# Side-chain swaps in a minibinder against Rpo4

The starting design was a strand-rich, 74-residue minibinder modelled against Rpo4, a DNA-directed RNA polymerase subunit from TACK group archaea.

Target sequence: MPKKIVECKEATISAVKEFLEKLKESVELSPMQRVTLDYASKLAKLPSEKAEALVSKLVEEFKLSRFTAVQIANILPQTIEELRTLLVVEGRIFLTSELEKMLSIIKEFSE

Starting binder sequence: GEEDVEQVHVKIKVRYDPKTGNVYVTKYLVIRDKDDDDPIYIELTVDFAVFDSKTGILFVIAGPIVSEFRFDLR

Modelled complex:
């Protein structure tokens, strides 16, 4: 039977970590799964639930694509310059005041 | 919605080899520019791809760009 993709979405690195941690509870991870868990564990800064809440807040408040919001949640930019780099793909101009508000929200979730 | 607004998304070609369990993924960043009708495709290097055949979940990681796919196992 041909396999069919039912769903595709952007994911946080925290979700990858959470998934592999749960899988490890029931089976021995493959070498690639173990390397991926190590990578995700080093990069994930937020619990999966909190990372997803940040994504939702950014999409809702600033009308960002999920793609951009997830990248922001995975990177947690700390400067206006880093944030501008991530927002280039949105194809529109953000006011400095909007960027400052985004950074404030990002910092709030990081605490 | 089926309608695209000026935005960025990821397009992925996935090939699964059921005999080995290996997944081969080519990931593209697609950027649609209003001044130009043709989208821009940027091929991304996949860092990690992890698949669980029991749940049908595949994660594909290219730096900060992470995608989750769910496959129909039936």
């Amino acid at each position: 039977m041909p396999k069919k993709i039912v769903e595709c979405k952007e994911a946080t690195i925290s979700a990858v970590k959470e998934f592999l941690e749960k899988l490890k509870e029931s089976v021995e991870l493959s070498p690639m799964q173990r390397v991926t868990l190590d990578y995700a564990s080093k990069l994930a800064k937020l619990p999966s639930e909190k990372a997803e809440a940040l994504v939702s807040k950014l999409v809702e408040e600033f009308k960002l694509s999920r793609f951009t919001a997830v990248q922001i949640a995975n990177i947690l930019p700390q400067t206006i310059e880093e944030l501008r780099t991530l927002l280039v793909v949105e194809g529109r101009i953000f006011l400095t005041s909007e960027l400052e508000k985004m950074l404030s929200i990002i910092k709030e979730f990081s605490e | 919605g089926e309608e695209d607004v000026e935005q960025v998304h990821v397009k992925i070609k996935v090939r699964y080899d059921p005999k080995t369990g290996n997944v081969y993924v080519t990931k593209y960043l697609v950027i649609r520019d209003k001044d130009d009708d043709d989208p821009i495709y940027i091929e991304l290097t996949v860092d990690f791809a992890v698949f669980d055949s029991k749940t049908g979940i595949l994660f594909v990681i290219a730096g900060p760009i992470v995608s989750e796919f769910r496959f129909d196992l039936r």

Binder V66, E68, R70 and D72 formed backbone hydrogen bonds along the target's N-terminal stretch, from K4 to A11. Binder F48 and V50 lay against the target helix spanning M32 to Y39, while binder D52, I57 and F59 gathered around target F19. Binder P64 and I65 met another helical patch, between target F67 and I75.

All structures and binding effects here were predicted by computation, not measured experimentally. Each variant was compared with the baseline, the best design up to that point.

## The helical face and the paired strand

Variant 1, F48W with V66Y, was predicted to weaken binding. Binder F48 had rested on target V35, T36 and Y39, and binder V66 had paired with target A11. The larger rings may have crowded these sites, but the variant could not be placed reliably on the target.

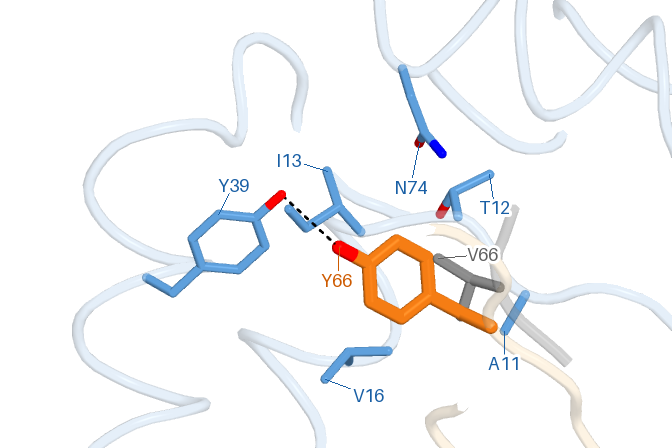
V66Y near target A11, I13, V16 and Y39, with the old side chain gray, the new one orange and target residues blue. In every panel, a dashed line is a polar contact in that particular model; some don't hold up in repeat predictions, and the text doesn't count them.

Variant 2 combined I57L and I65M and ranked lower. The isoleucines had touched target F19 and target F67 and Q71, respectively. Both replacements were hydrophobic, so shape may have mattered, although the modelled complex was too uncertain to tell.

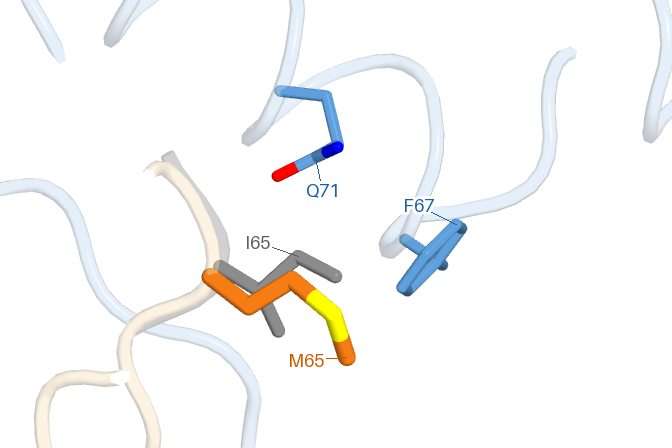
I65M beside target F67 and Q71.

In variant 3, V50L, I65W and F69R were together expected to hurt. The swaps enlarged two interface side chains and put a charge where phenylalanine had met target I5 and C8. No dependable binding arrangement emerged to separate their effects.

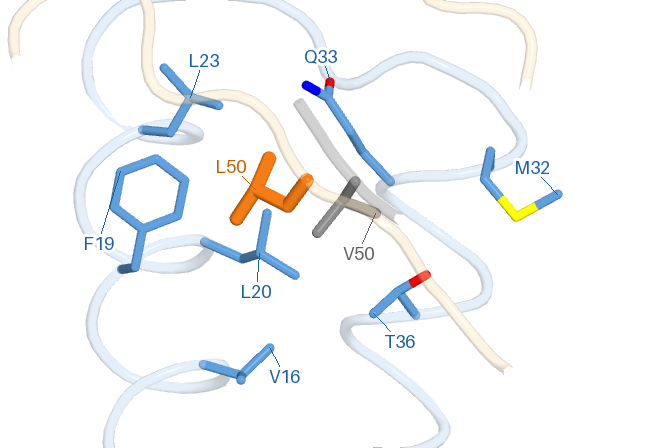
V50L near target M32, Q33 and T36, with the variant laid onto the earlier design's pose.

## The binder's tail and the helix contacts

R74D alone, variant 4, was predicted to strengthen binding and became the baseline. The arginine had made no lasting contact, whereas aspartate grazed target K3, and binder F51 gained contact with target P2. A negative charge plausibly suited the target's lysine-rich N-terminus better.

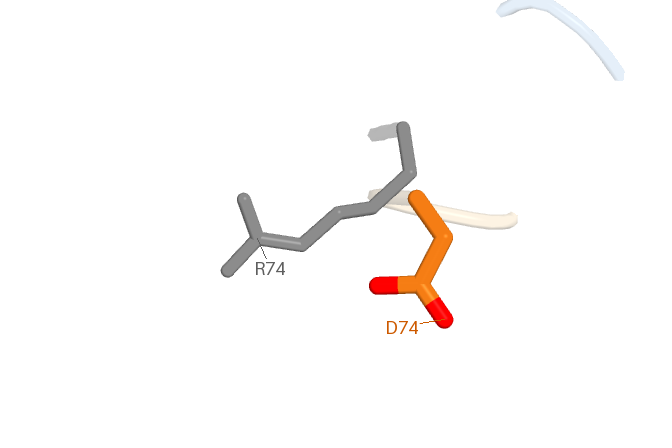
R74D, with no target residue close enough to be drawn.

Variant 5 carried E68D and D72N and ranked far lower. Binder E68 had formed a salt bridge with target K9, and binder D72 had lain against target K4 and V6. Shortening one acid and neutralizing the other might have reduced attraction to the lysines, but the new contacts could not be read with confidence.

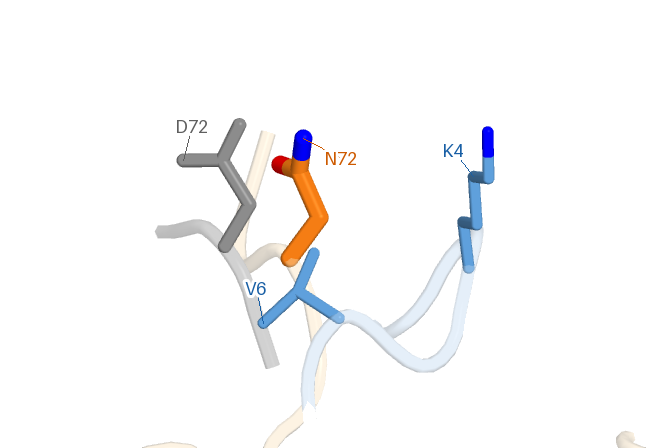
D72N beside target K4 and V6.

Variant 6, D52A, was predicted to diminish binding. Alanine still touched target F19, now joined by binder T55, but the salt bridge between binder E68 and target K9 disappeared. The local contacts did not explain the preference for aspartate.

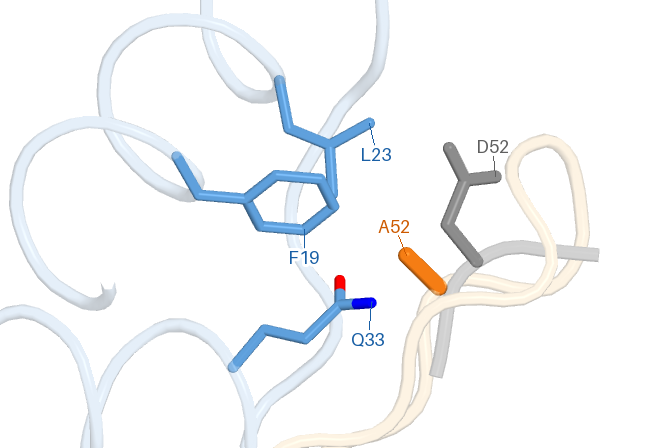
D52A among target F19, L23 and Q33.

F48K and F69L, in variant 7, were predicted to boost binding greatly, and both entered the baseline. Lysine kept the contacts with target V35, T36 and Y39, presumably through its hydrocarbon stem, and leucine kept those with target I5 and C8. Binder D47 gained a hydrogen bond to target Y39, and binder I61 traded target V16 for Y39, although binder E68 lost its salt bridge. Fuller engagement of that tyrosine may have helped, but neither swap was tested alone.

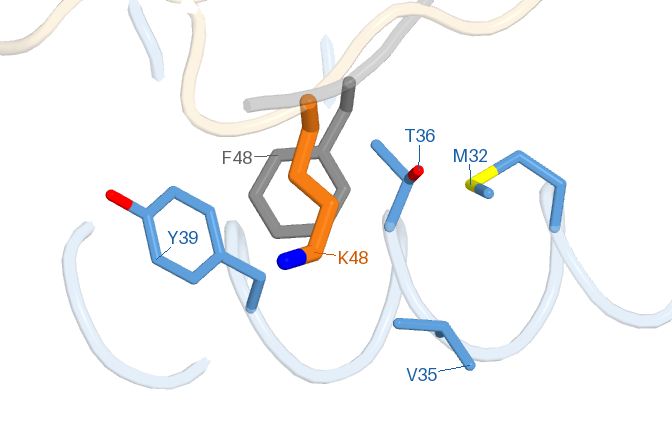
F48K against target M32, V35, T36 and Y39.

## Along the target's N-terminal stretch

Variant 8 paired T55S with D72E and ranked far lower. Serine, like threonine, only brushed target F19. Glutamate kept the backbone hydrogen bond to target K4 but lost the one to K3, perhaps loosening the end of the strand pairing.

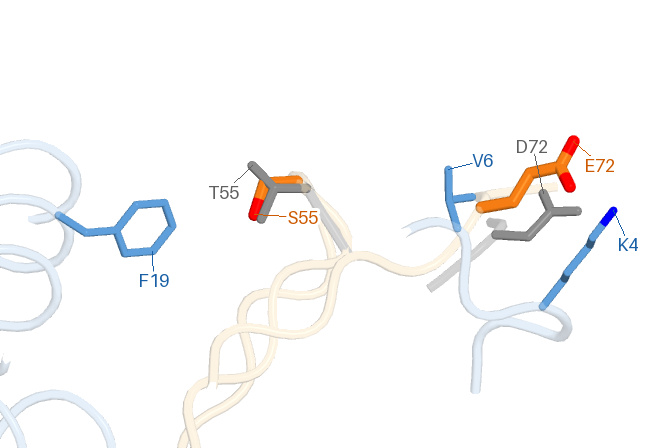
D72E and T55S with target K4, V6 and F19.

With E3D and Y16A, variant 9 was predicted to weaken binding sharply. Binder E3 had lain along target K3, K4 and I5, and binder Y16 against target M1. Neither shorter replacement held a steady contact, suggesting that reach mattered at one or both positions.

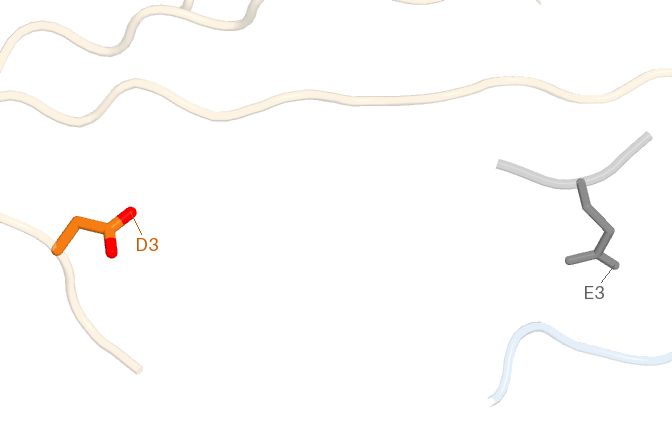
E3D, with the old binder laid onto the new pose and no target residue near enough to be drawn.

Variant 10, V66W plus D74R, was expected to hurt considerably. Tryptophan preserved the pairing with target A11 and also reached target I13, V16, Y39 and A40, but binder D47 lost target Y39 and binder I61 lost target I13. The ring may have displaced useful neighbours, though the variant also undid the favorable R74D.

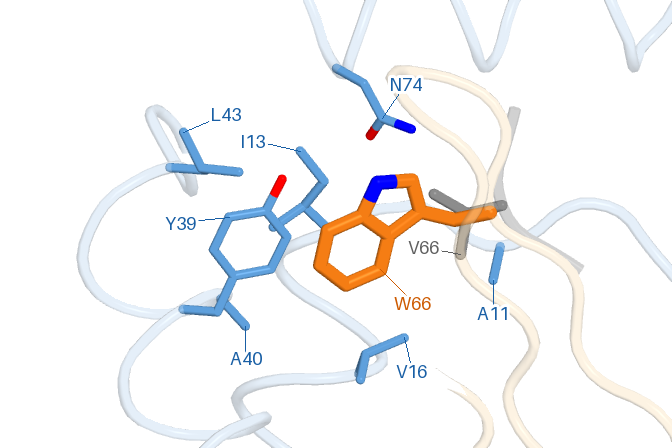
V66W among target A11, I13, V16, Y39 and A40.

E68V and D72E left variant 11 about level with the baseline, which stayed in place. Both positions kept their backbone hydrogen bonds, which need no particular side chain. Valine added contact with target A11, and binder D74 formed a backbone hydrogen bond with target M1, without a net predicted gain.

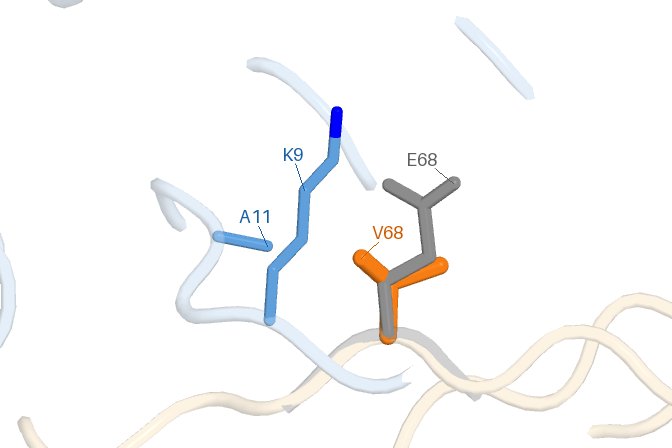
E68V beside target K9 and A11.

Variant 12 combined D4E, T55S and D72E and ranked higher, so all three were carried forward. Binder positions 4 and 55 still only skimmed target I5 and F19, respectively, and binder E72 held the backbone bonds to target K3 and K4. Only D4E distinguished this design from variant 8, so it made the difference in this background, although its own contacts did not show why.

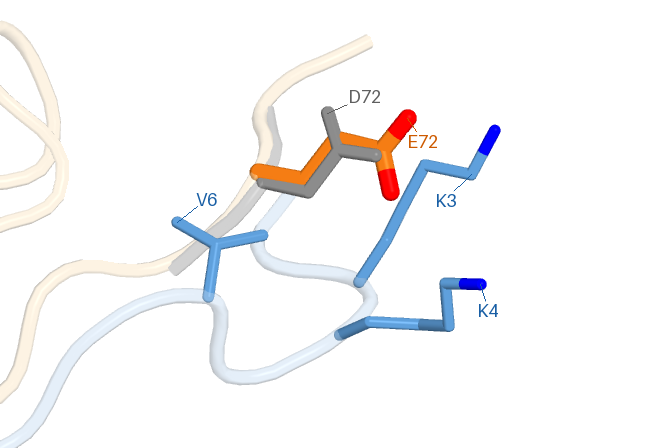
D72E near target K3, K4 and V6.

In variant 13, E68Q and E72R left predicted binding essentially unchanged and were not kept. The backbone bonds to target K9, K3 and K4 survived, and binder I61 regained target V16. With the pairing intact, negative charge at these two positions appeared dispensable.

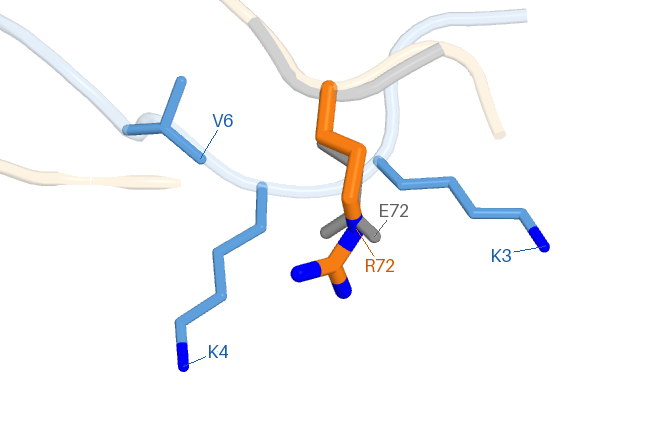
E72R near target K3, K4 and V6.

## The hydrophobic patches and their rim

Variant 14 brought together E3I, I57A and I65V and was predicted to diminish binding substantially. Binder position 3 traded target K4 for P2, while the two smaller side chains kept their partners. Binder F59 lost target A11, and binder R70 lost its salt bridge to target E7. These losses, or thinner hydrophobic packing, may have outweighed a new bridge from binder E72 to target K4.

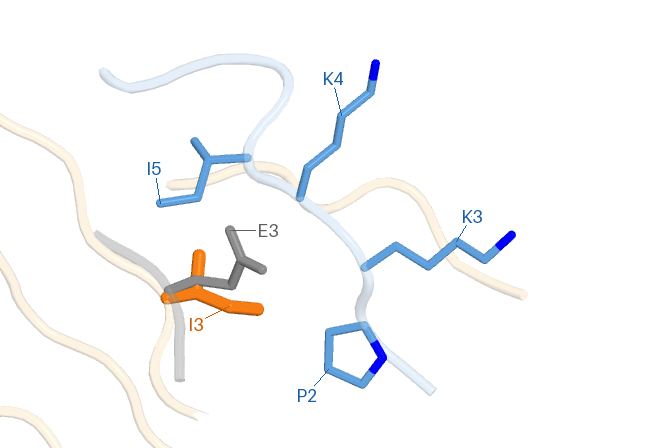
E3I alongside target P2, K3, K4 and I5.

H9V with F59I, variant 15, ranked far lower. Valine gave up histidine's contact with target F67, and isoleucine retained target V16 and F19 but no longer reached A11. Binder E3 also came away from the target. The branched replacements probably covered these surfaces less well than the rings.

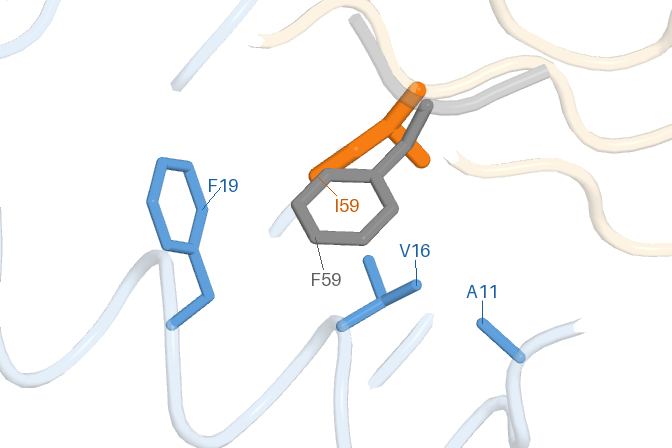
F59I facing target A11, V16 and F19.

Variant 16, carrying H9F, P64Q and D74R, was predicted to weaken binding markedly. Phenylalanine added target S65 and V89, and glutamine preserved proline's contacts. However, binder F51 lost target P2, and binder E72 lost its backbone bond to target K3. Arginine beside that lysine may have unsettled the tail, consistent with variants 4 and 10.

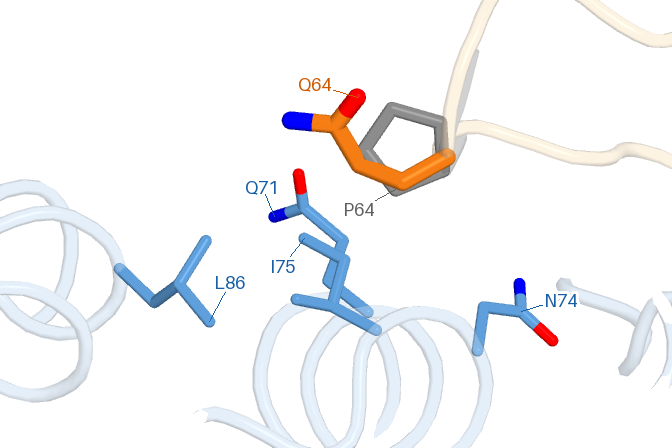
P64Q near target Q71, N74, I75 and L86.

## Around target Y39

D47W and E68V were expected to hurt in variant 17. Tryptophan still touched target Y39 but lacked aspartate's hydrogen bond, and binder K48 lost target T36. Valine made the same contacts as in variant 11, where it was tolerated, leaving D47W the likelier cause.

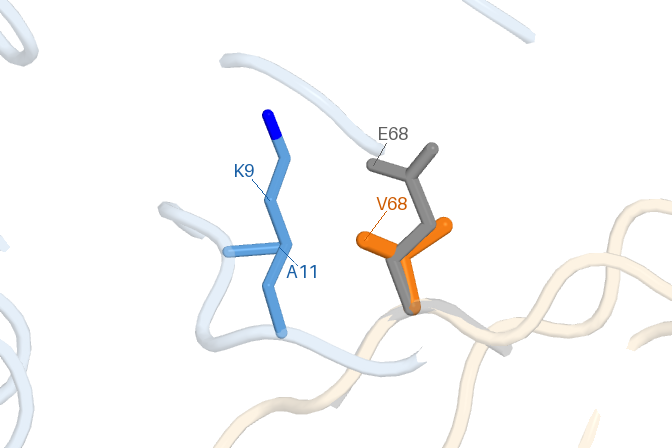
E68V next to target K9 and A11.

Variant 18, with H9N, Y16F and K48H, ranked about the same, and the baseline was retained. Each replacement kept its predecessor's target partners, though binder V50 lost target M32. The hydroxyl of binder Y16 seemed unnecessary for covering target M1 and P2.

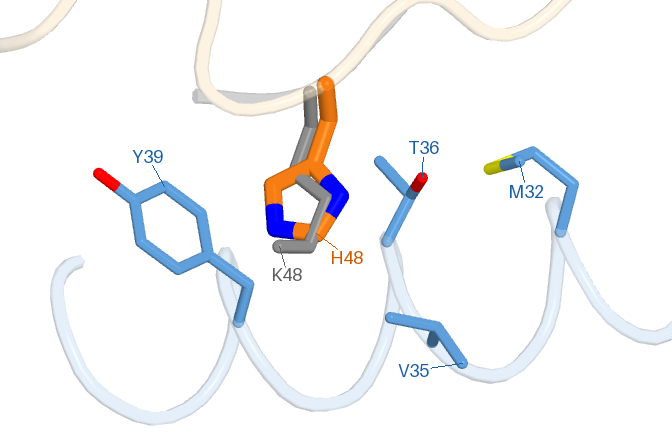
K48H against target M32, V35, T36 and Y39.

E3L, K48R and L73I, in variant 19, were predicted to diminish binding greatly. Arginine kept lysine's helix contacts, but binder positions 3 and 73 no longer touched the target steadily. Binder V5 lost target I5 and C8, and binder Q7 lost its hydrogen bond to target C8. Release of the binder's first strand may have outweighed gains by binder V8 and D74.

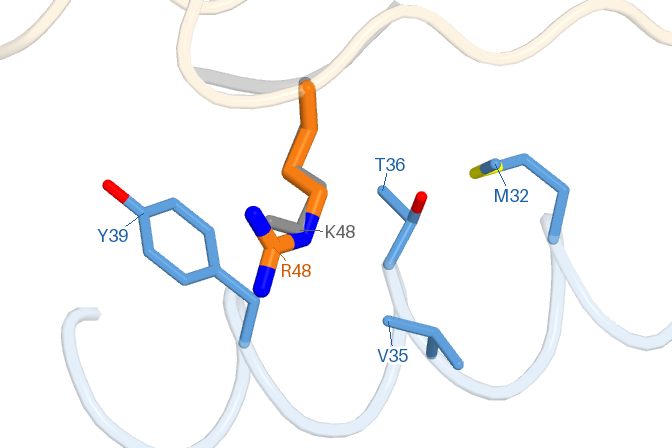
K48R against target M32, V35, T36 and Y39.

## The whole interface

The best design was variant 12, which ranked far higher than the start and carried D4E, F48K, T55S, F69L, D72E and R74D.

Final binder sequence: GEEEVEQVHVKIKVRYDPKTGNVYVTKYLVIRDKDDDDPIYIELTVDKAVFDSKSGILFVIAGPIVSELRFELD

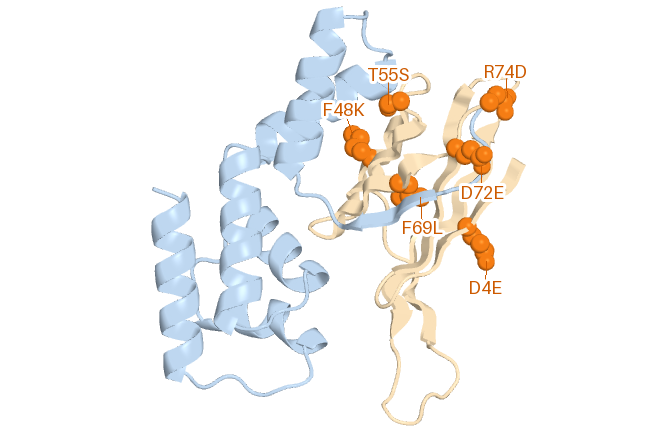
The final complex, with the target pale blue, the binder pale orange and side chains that differ from the start as orange spheres.

The predictions favored a binder that paired its backbone with the target's N-terminal stretch through positions 66, 68, 70 and 72, with binder R70 also bridging to target E7. Around that pairing, they favored glutamate at binder positions 3 and 4, an aromatic ring at 16, and aspartate over arginine at 74. Binder positions 68 and 72 accepted several side chains when the pairing held.

On the target's helices, the preferred designs kept hydrophobic binder I57, F59 and I65, aspartate at 52, and a hydrogen bond from binder D47 to target Y39. Lysine at binder position 48 with leucine at 69 ranked well above two phenylalanines.

The predictions argued against large aromatics at binder positions 47 and 66, and against trimming the side chains that covered the target's N-terminus and hydrophobic patches. Most of these preferences came from combined swaps, so they were less certain for any one position.